# Fitting a Nanobody to a DUF86 Domain Protein, Edit by Edit

Target, a bacterial DUF86 domain-containing protein: MDAMILNIERACQAAIDLAQHLVAENHLGAPQSSAELFILLKKVNILSEETTRAMIAMTGFRNVAIHEYRELEIDILRAIAEKEYQSLISFCREAGVKIVV

Starting binder, a nanobody: EVQLVESGGGLVQPGGSLRLSCAASGVTFGDSIMGWFRQAPGKGREFVATHITLNGNARTNYADSVKGRFTISRDNAGNSVYLQMNSLRAEDTAVYYCLFIIFDPSPDNPKFLYWGQGTQVTVSS

Both chains are numbered sequentially. Structures and outcomes alike were computed with a structure prediction model, not measured, so whether any design really binds is unknown.

The target's site is mostly helical. A greasy patch (A57, G60, F61, V64, I76, A79, I80) is bordered by charged residues (R53, E68, D75, E82, K83). In the starting pose, binder CDR3 residues F103 and F112 covered the patch around target F61, while CDR2 residues I52 and L54 lay along target D75, A79, E82 and K83. Binder R59 formed a salt bridge with target D75, and binder D104 formed one with target K83.

Each trial edited the incumbent, the best design so far, which at first was the starting design.

## Trial 1: I52K/F103V/P105V/F112L

This set, one edit in CDR2 and three in CDR3, is predicted to be strongly deleterious, so the incumbent stayed. Before the edits, I52 packed against target D75 and A79, F103 against F61, A79, I80 and K83, P105 against A57, and F112 against G60, F61 and V64. The model could not place the variant reliably, so its new contacts are unknown. One plausible factor is that valine and leucine are smaller than phenylalanine and lack its ring, leaving the patch less well covered.

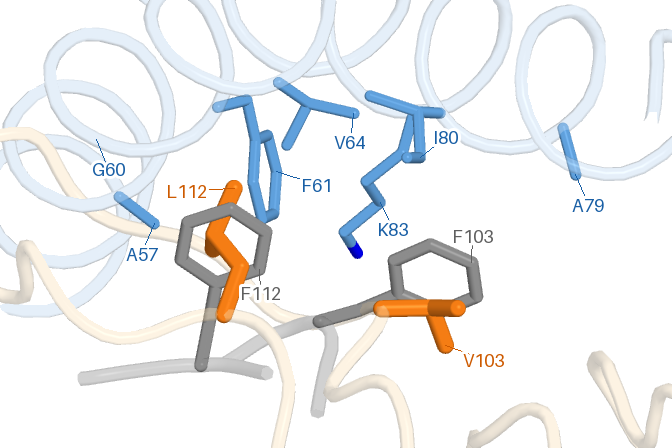
F103V and F112L laid onto the earlier design's pose, with the old side chains gray, the new ones orange and target residues including F61, V64 and I80 blue. Only one of the repeated predictions is pictured each time, with dashes for its possible hydrogen bonds; the text goes by what most predictions agree on, which may be fewer bonds.

## Trial 2: I33V/L54I/I102L/F112Y

Together, these edits in all three CDRs are predicted to be beneficial, and the variant became the incumbent. V33 still packed on target I76. I54 kept L54's contacts with target E82 and K83 and added A79. Y112 held G60 and F61, exchanging V64 for A57. L102 made no steady contact. Elsewhere, binder D31 now packed on target K83, and D104 switched its salt bridge from K83 to R53. The added A79 contact may have helped, but no edit was tested alone.

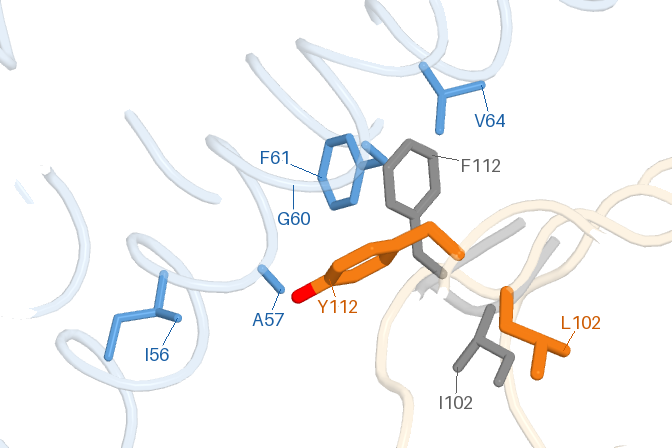
F112Y and I102L beside target residues including A57, G60, F61 and V64.

## Trial 3: D31E/R59K/L99V/L113D

The combination is predicted to be strongly deleterious and was not carried forward. In the incumbent, CDR1's D31 paired with target K83, CDR2's R59 formed salt bridges with D75 and E82, and CDR3's L113 packed on V64 and E68; L99 only grazed L72 and I76. No dependable pose emerged for the variant. L113D probably hurt, since it put a negative charge where leucine had met a greasy valine and a like-charged glutamate.

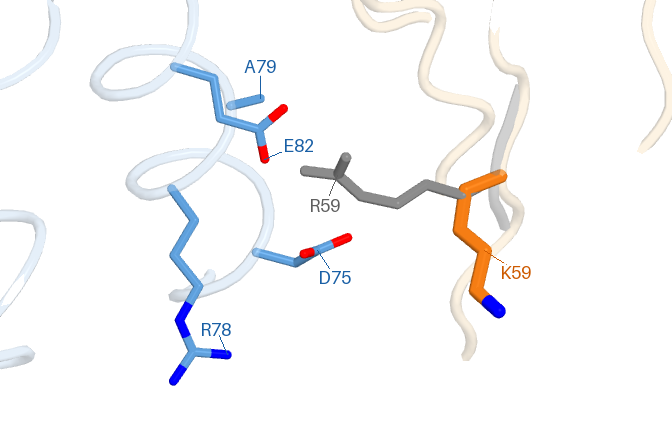
R59K laid onto the earlier design's pose, near target D75, R78, A79 and E82.

## Trial 4: I54A/I101R/D104S/Y112R

These edits, one in CDR2 and three in CDR3, are predicted to be strongly deleterious, leaving the incumbent in place. I54 had packed on target A79, E82 and K83, and Y112 on A57, G60 and F61. D104 had bridged to R53, while I101 sat loosely near V64, L72, I76 and I80. The variant's placement was too uncertain to read. Arginine's charge was likely a poor match for the nonpolar surroundings of positions 101 and 112.

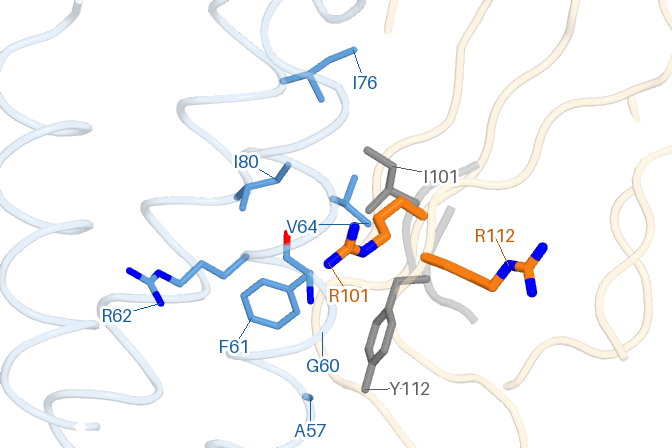
Y112R and I101R laid onto the earlier design's pose, near target residues including F61, R62, V64 and I80.

## Trial 5: N55D/F103L/D104T/Y112S

This variant, edited in CDR2 and CDR3, is predicted to be strongly deleterious, and the incumbent held. Its contacts thinned visibly. L103 kept target I80 and K83 but lost F61 and A79; S112 kept only F61. D55 gave up N55's hydrogen bond to Q86, T104 lost the salt bridge to R53, and the unedited I54 let go of E82 and K83. Smaller side chains at 103 and 112 probably left the greasy patch underfilled.

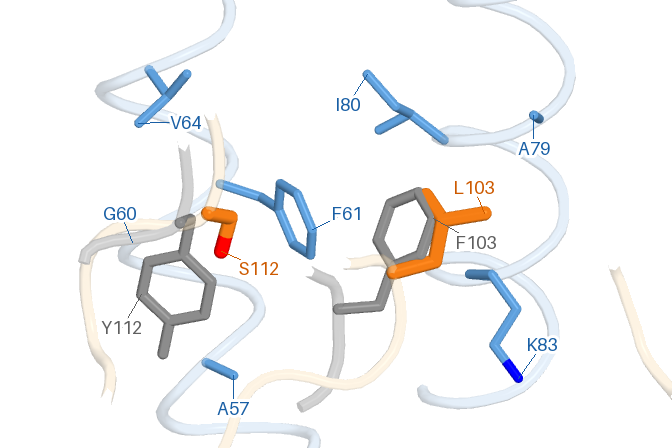
F103L and Y112S against target residues including A57, G60, F61 and A79.

## Trial 6: I54F/N55G/I101L/D104G

Here two neighboring CDR2 residues and two CDR3 residues changed, and the result is predicted to be strongly deleterious; the incumbent was kept. It had relied on I54 against target A79, E82 and K83, N55 hydrogen-bonded to Q86, and D104 bridged to R53. The new contacts could not be assigned with confidence. Glycine has no side chain to replace asparagine's polar group, which may have contributed.

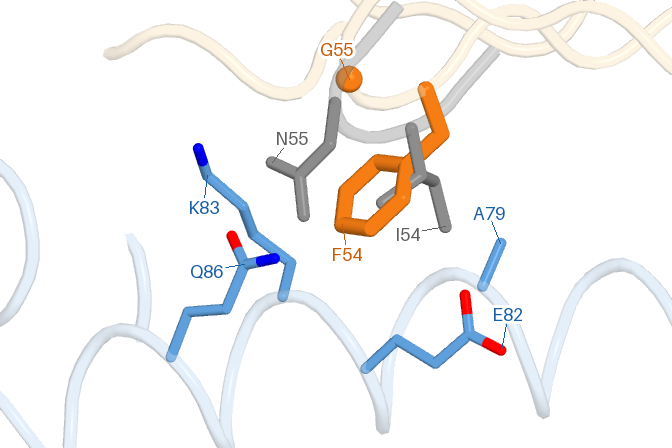
I54F and N55G near target A79, E82, K83 and Q86.

## Trial 7: D31W/L99Y/I101V/Y112I

With one CDR1 edit and three in CDR3, this variant is predicted to be strongly deleterious and was dropped. Yet it gained contacts: W31 packed on target E82, K83 and Q86, Y99 on I76, and I112 on G60, F61 and V64. Against that, N55 lost its hydrogen bond to Q86, and I54 came away from K83. The contacts do not fully explain the size of the drop, though tryptophan, being uncharged, could not keep D31's salt bridge to K83.

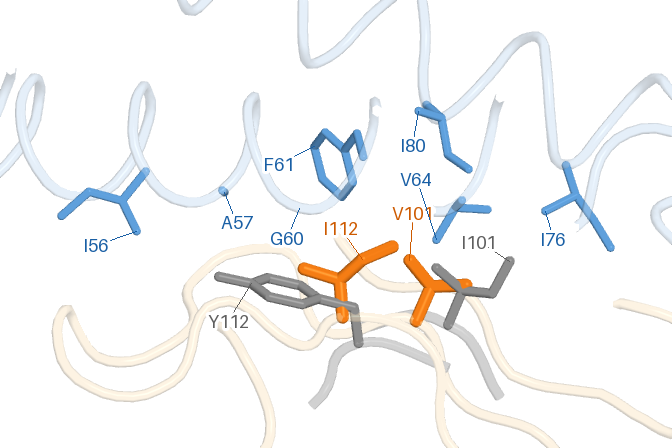
Y112I and I101V near target residues including A57, F61, V64 and I76.

## Trial 8: D31G/I52V/R59K/Y112W

Edits across all three CDRs are again predicted to be strongly deleterious, and the incumbent remained. At stake were D31's pairing with target K83, I52's packing on D75 and A79, R59's salt bridges to D75 and E82, and Y112's packing on A57, G60 and F61. No trustworthy pose shows what replaced them. The loss of D31's negative charge opposite K83 is one likely contributor.

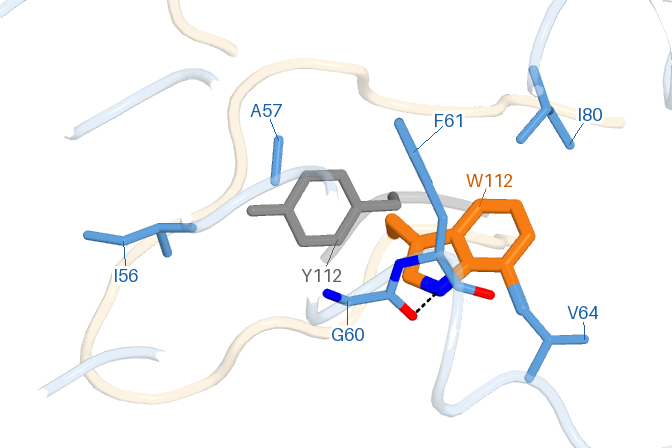
Y112W near target residues including A57, G60, F61 and V64.

## Trial 9: I54F/F103H/D104N/Y112F

This CDR2 and CDR3 set is predicted to be strongly deleterious, so nothing was carried forward. F54 still reached target E82 and K83 and added Q86, but lost A79. F112 exchanged A57 for V64. H103 kept only K83, giving up F61, A79 and I80, and the salt bridges from D31 to K83 and D104 to R53 disappeared. Histidine is more polar than phenylalanine, which probably suited the greasy patch less well.

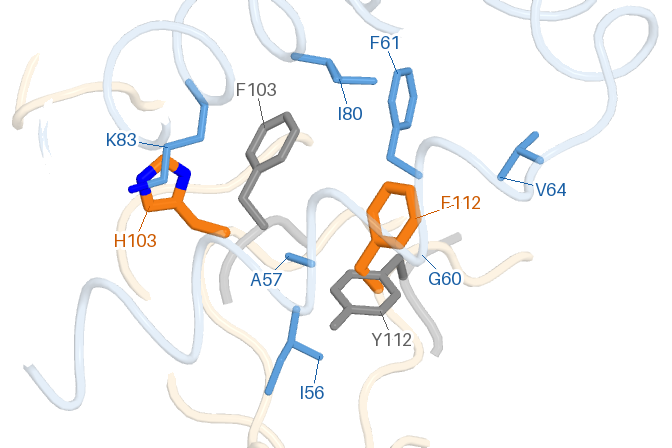
Y112F and F103H near target residues including F61, V64, I80 and K83.

## Trial 10: D31Q/T50W/F103L/D104Y

The four edits, spread over the three CDRs, are predicted to be strongly deleterious; the incumbent stood. Previously D31 paired with target K83, T50 packed on I76, F103 covered F61, A79, I80 and K83, and D104 bridged to R53. The variant's pose was unreliable. Tryptophan is far bulkier than threonine and may not have fitted where T50 met I76.

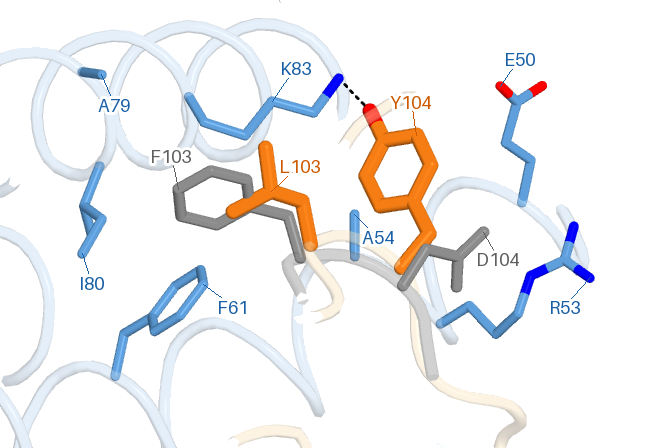
F103L and D104Y near target residues including R53, F61, I80 and K83.

## Trial 11: I52F/I54K/I101V/Y112M

This group of two CDR2 and two CDR3 edits is predicted to be strongly deleterious and did not displace the incumbent. It altered I52 at target D75 and A79, I54 at A79, E82 and K83, and Y112 at A57, G60 and F61, along with the loosely placed I101. The replacements could not be located confidently. K54 may have been repelled by target K83, although E82 nearby carries the opposite charge.

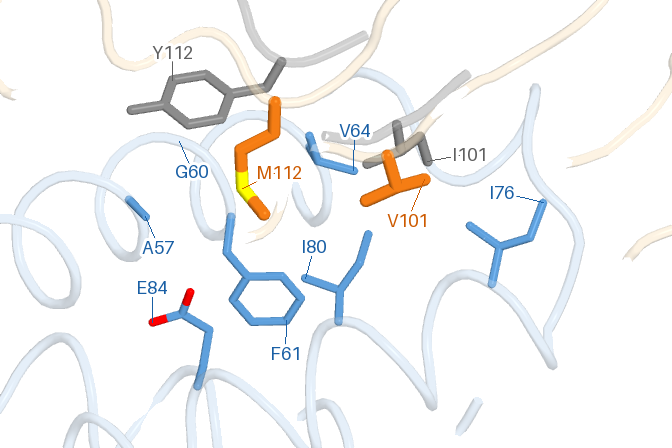
Y112M and I101V near target residues including A57, F61, V64 and I76.

## Trial 12: I54Y/N55G/D104G/Y112P

The variant is predicted to be deleterious, though less severely than many others, and the incumbent stayed. In CDR2, Y54 kept target K83 and gained a hydrogen bond to Q86, but lost A79 and E82; G55 touched nothing steadily. In CDR3, G104 lost the salt bridge to R53, and P112 kept G60 and F61 but not A57. R59 also lost its salt bridge to E82, a plausible part of the cost.

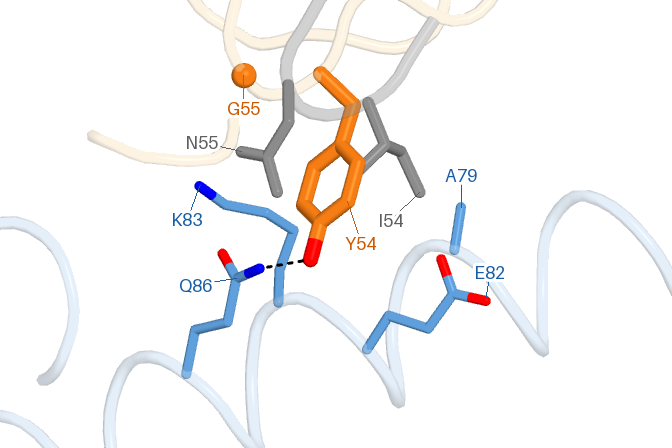
I54Y and N55G near target A79, E82, K83 and Q86.

## Trial 13: S32D/I54L/D104Q/Y112F

These edits are predicted to be deleterious, again short of the largest drops, and were set aside. CDR1 position 32 had no steady contact before or after. L54 kept target E82 and K83 but lost A79. Q104 replaced the salt bridge to R53 with a hydrogen bond from its backbone, and F112 exchanged A57 for V64. R59 lost its salt bridge to E82, and that missing charge pairing may have weighed on the result.

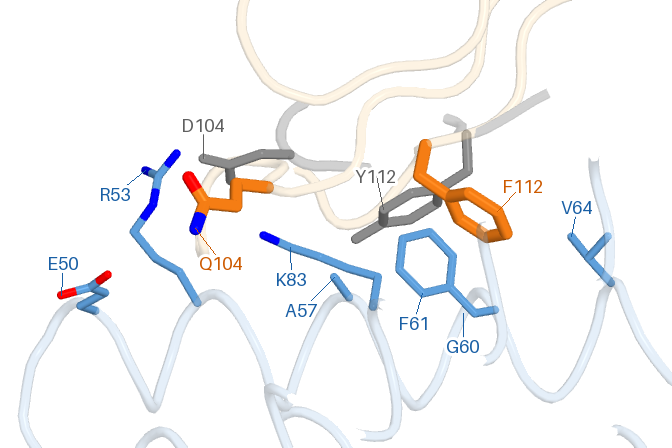
Y112F and D104Q near target residues including R53, A57, F61 and V64.

## Trial 14: F29L/I101L/P105A/P110D

This set, one CDR1 edit and three in CDR3, is predicted to be beneficial, and the variant became the new incumbent. L101 packed on target V64 and I80, which I101 had only brushed. A105 lightly touched A57; positions 29 and 110 had no steady contact before or after. The gain came even though D104 lost its salt bridge to R53. Firmer greasy packing by L101 is the likeliest visible reason, but it was not isolated.

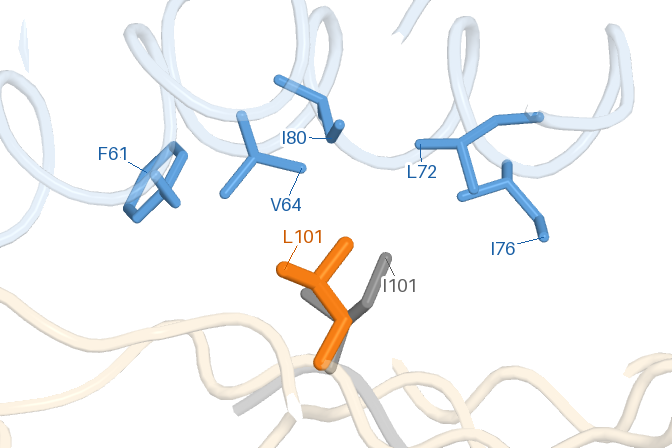
I101L near target F61, V64, L72, I76 and I80.

## Trial 15: L29F/L101I/N109D/Y112F

Reversing two recent edits and adding two more in CDR3 is predicted to be deleterious, so the incumbent was retained. I101 kept target I80 but lost V64, which may explain part of the drop. F112 packed on the same residues as Y112 had: A57, G60 and F61. Neither position 29 nor position 109 made steady contact, so the contacts say nothing about their share.

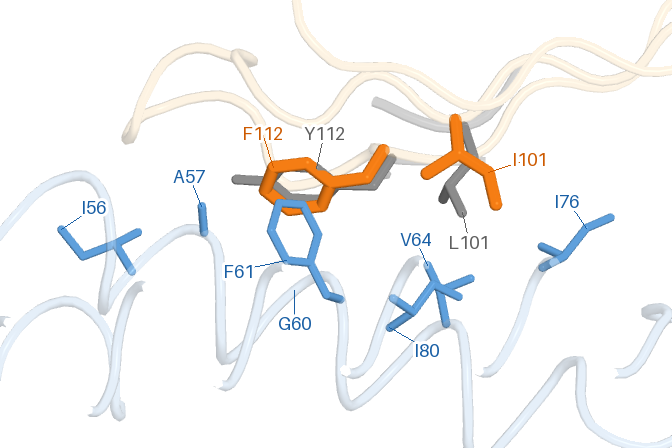
Y112F and L101I near target residues including A57, F61, V64 and I80.

## Trial 16: D31E/I54T/L101N/L102K

These edits in all three CDRs are predicted to be strongly deleterious, and the incumbent was unchanged. D31 had paired with target K83, I54 had packed on A79, E82 and K83, and L101 on V64 and I80, with L102 near F61. The variant gave no pose firm enough to interpret. Polar asparagine and charged lysine were probably poor substitutes for leucines facing greasy residues.

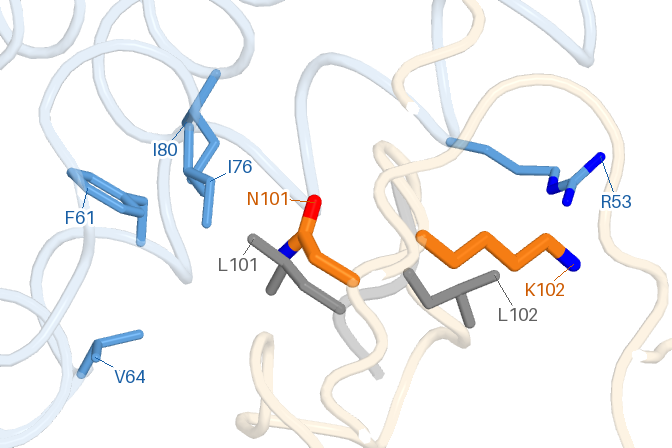
L101N and L102K near target R53, F61, V64, I76 and I80.

## The Overall Best Design

The overall best was the variant from trial 14, predicted to be strongly beneficial relative to the start. It carries F29L/I33V/L54I/I101L/I102L/P105A/P110D/F112Y.

Final binder: EVQLVESGGGLVQPGGSLRLSCAASGVTLGDSVMGWFRQAPGKGREFVATHITINGNARTNYADSVKGRFTISRDNAGNSVYLQMNSLRAEDTAVYYCLFLLFDASPDNDKYLYWGQGTQVTVSS

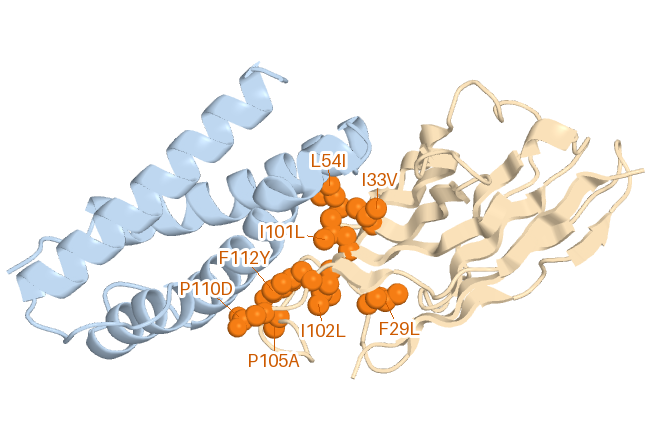
The whole final complex, with the target pale blue, the binder pale orange and the side chains that differ from the start shown as orange spheres.

## What This Target Wants from a Binder

The predictions favor a greasy CDR3 surface over the target's F61 patch. Position 103 calls for phenylalanine: valine, leucine and histidine all appeared in losing sets. Position 112 favors tyrosine, although its edge over phenylalanine was never isolated and did not show in the contacts of trial 15. Leucine at 101 looks best placed to meet V64 and I80, but it also appeared in a losing set, so its value may depend on its neighbors.

In CDR2, the predictions favor isoleucine at 52 and 54, where it lies along A79 and the residues around it. Charge matters at the rim: aspartate at 31 faces K83, and arginine at 59 faces D75 and E82. Even the charge-preserving edits D31E and R59K appeared only in losing sets. The salt bridge from D104 to R53 seems less essential, since the best design lacks it.

What to avoid, on these predictions, is charged or strongly polar side chains against the greasy patch, small ones at 103 and 112, and the loss of charge at 31. Because edits were always tested in groups, these are leanings, not proven rules.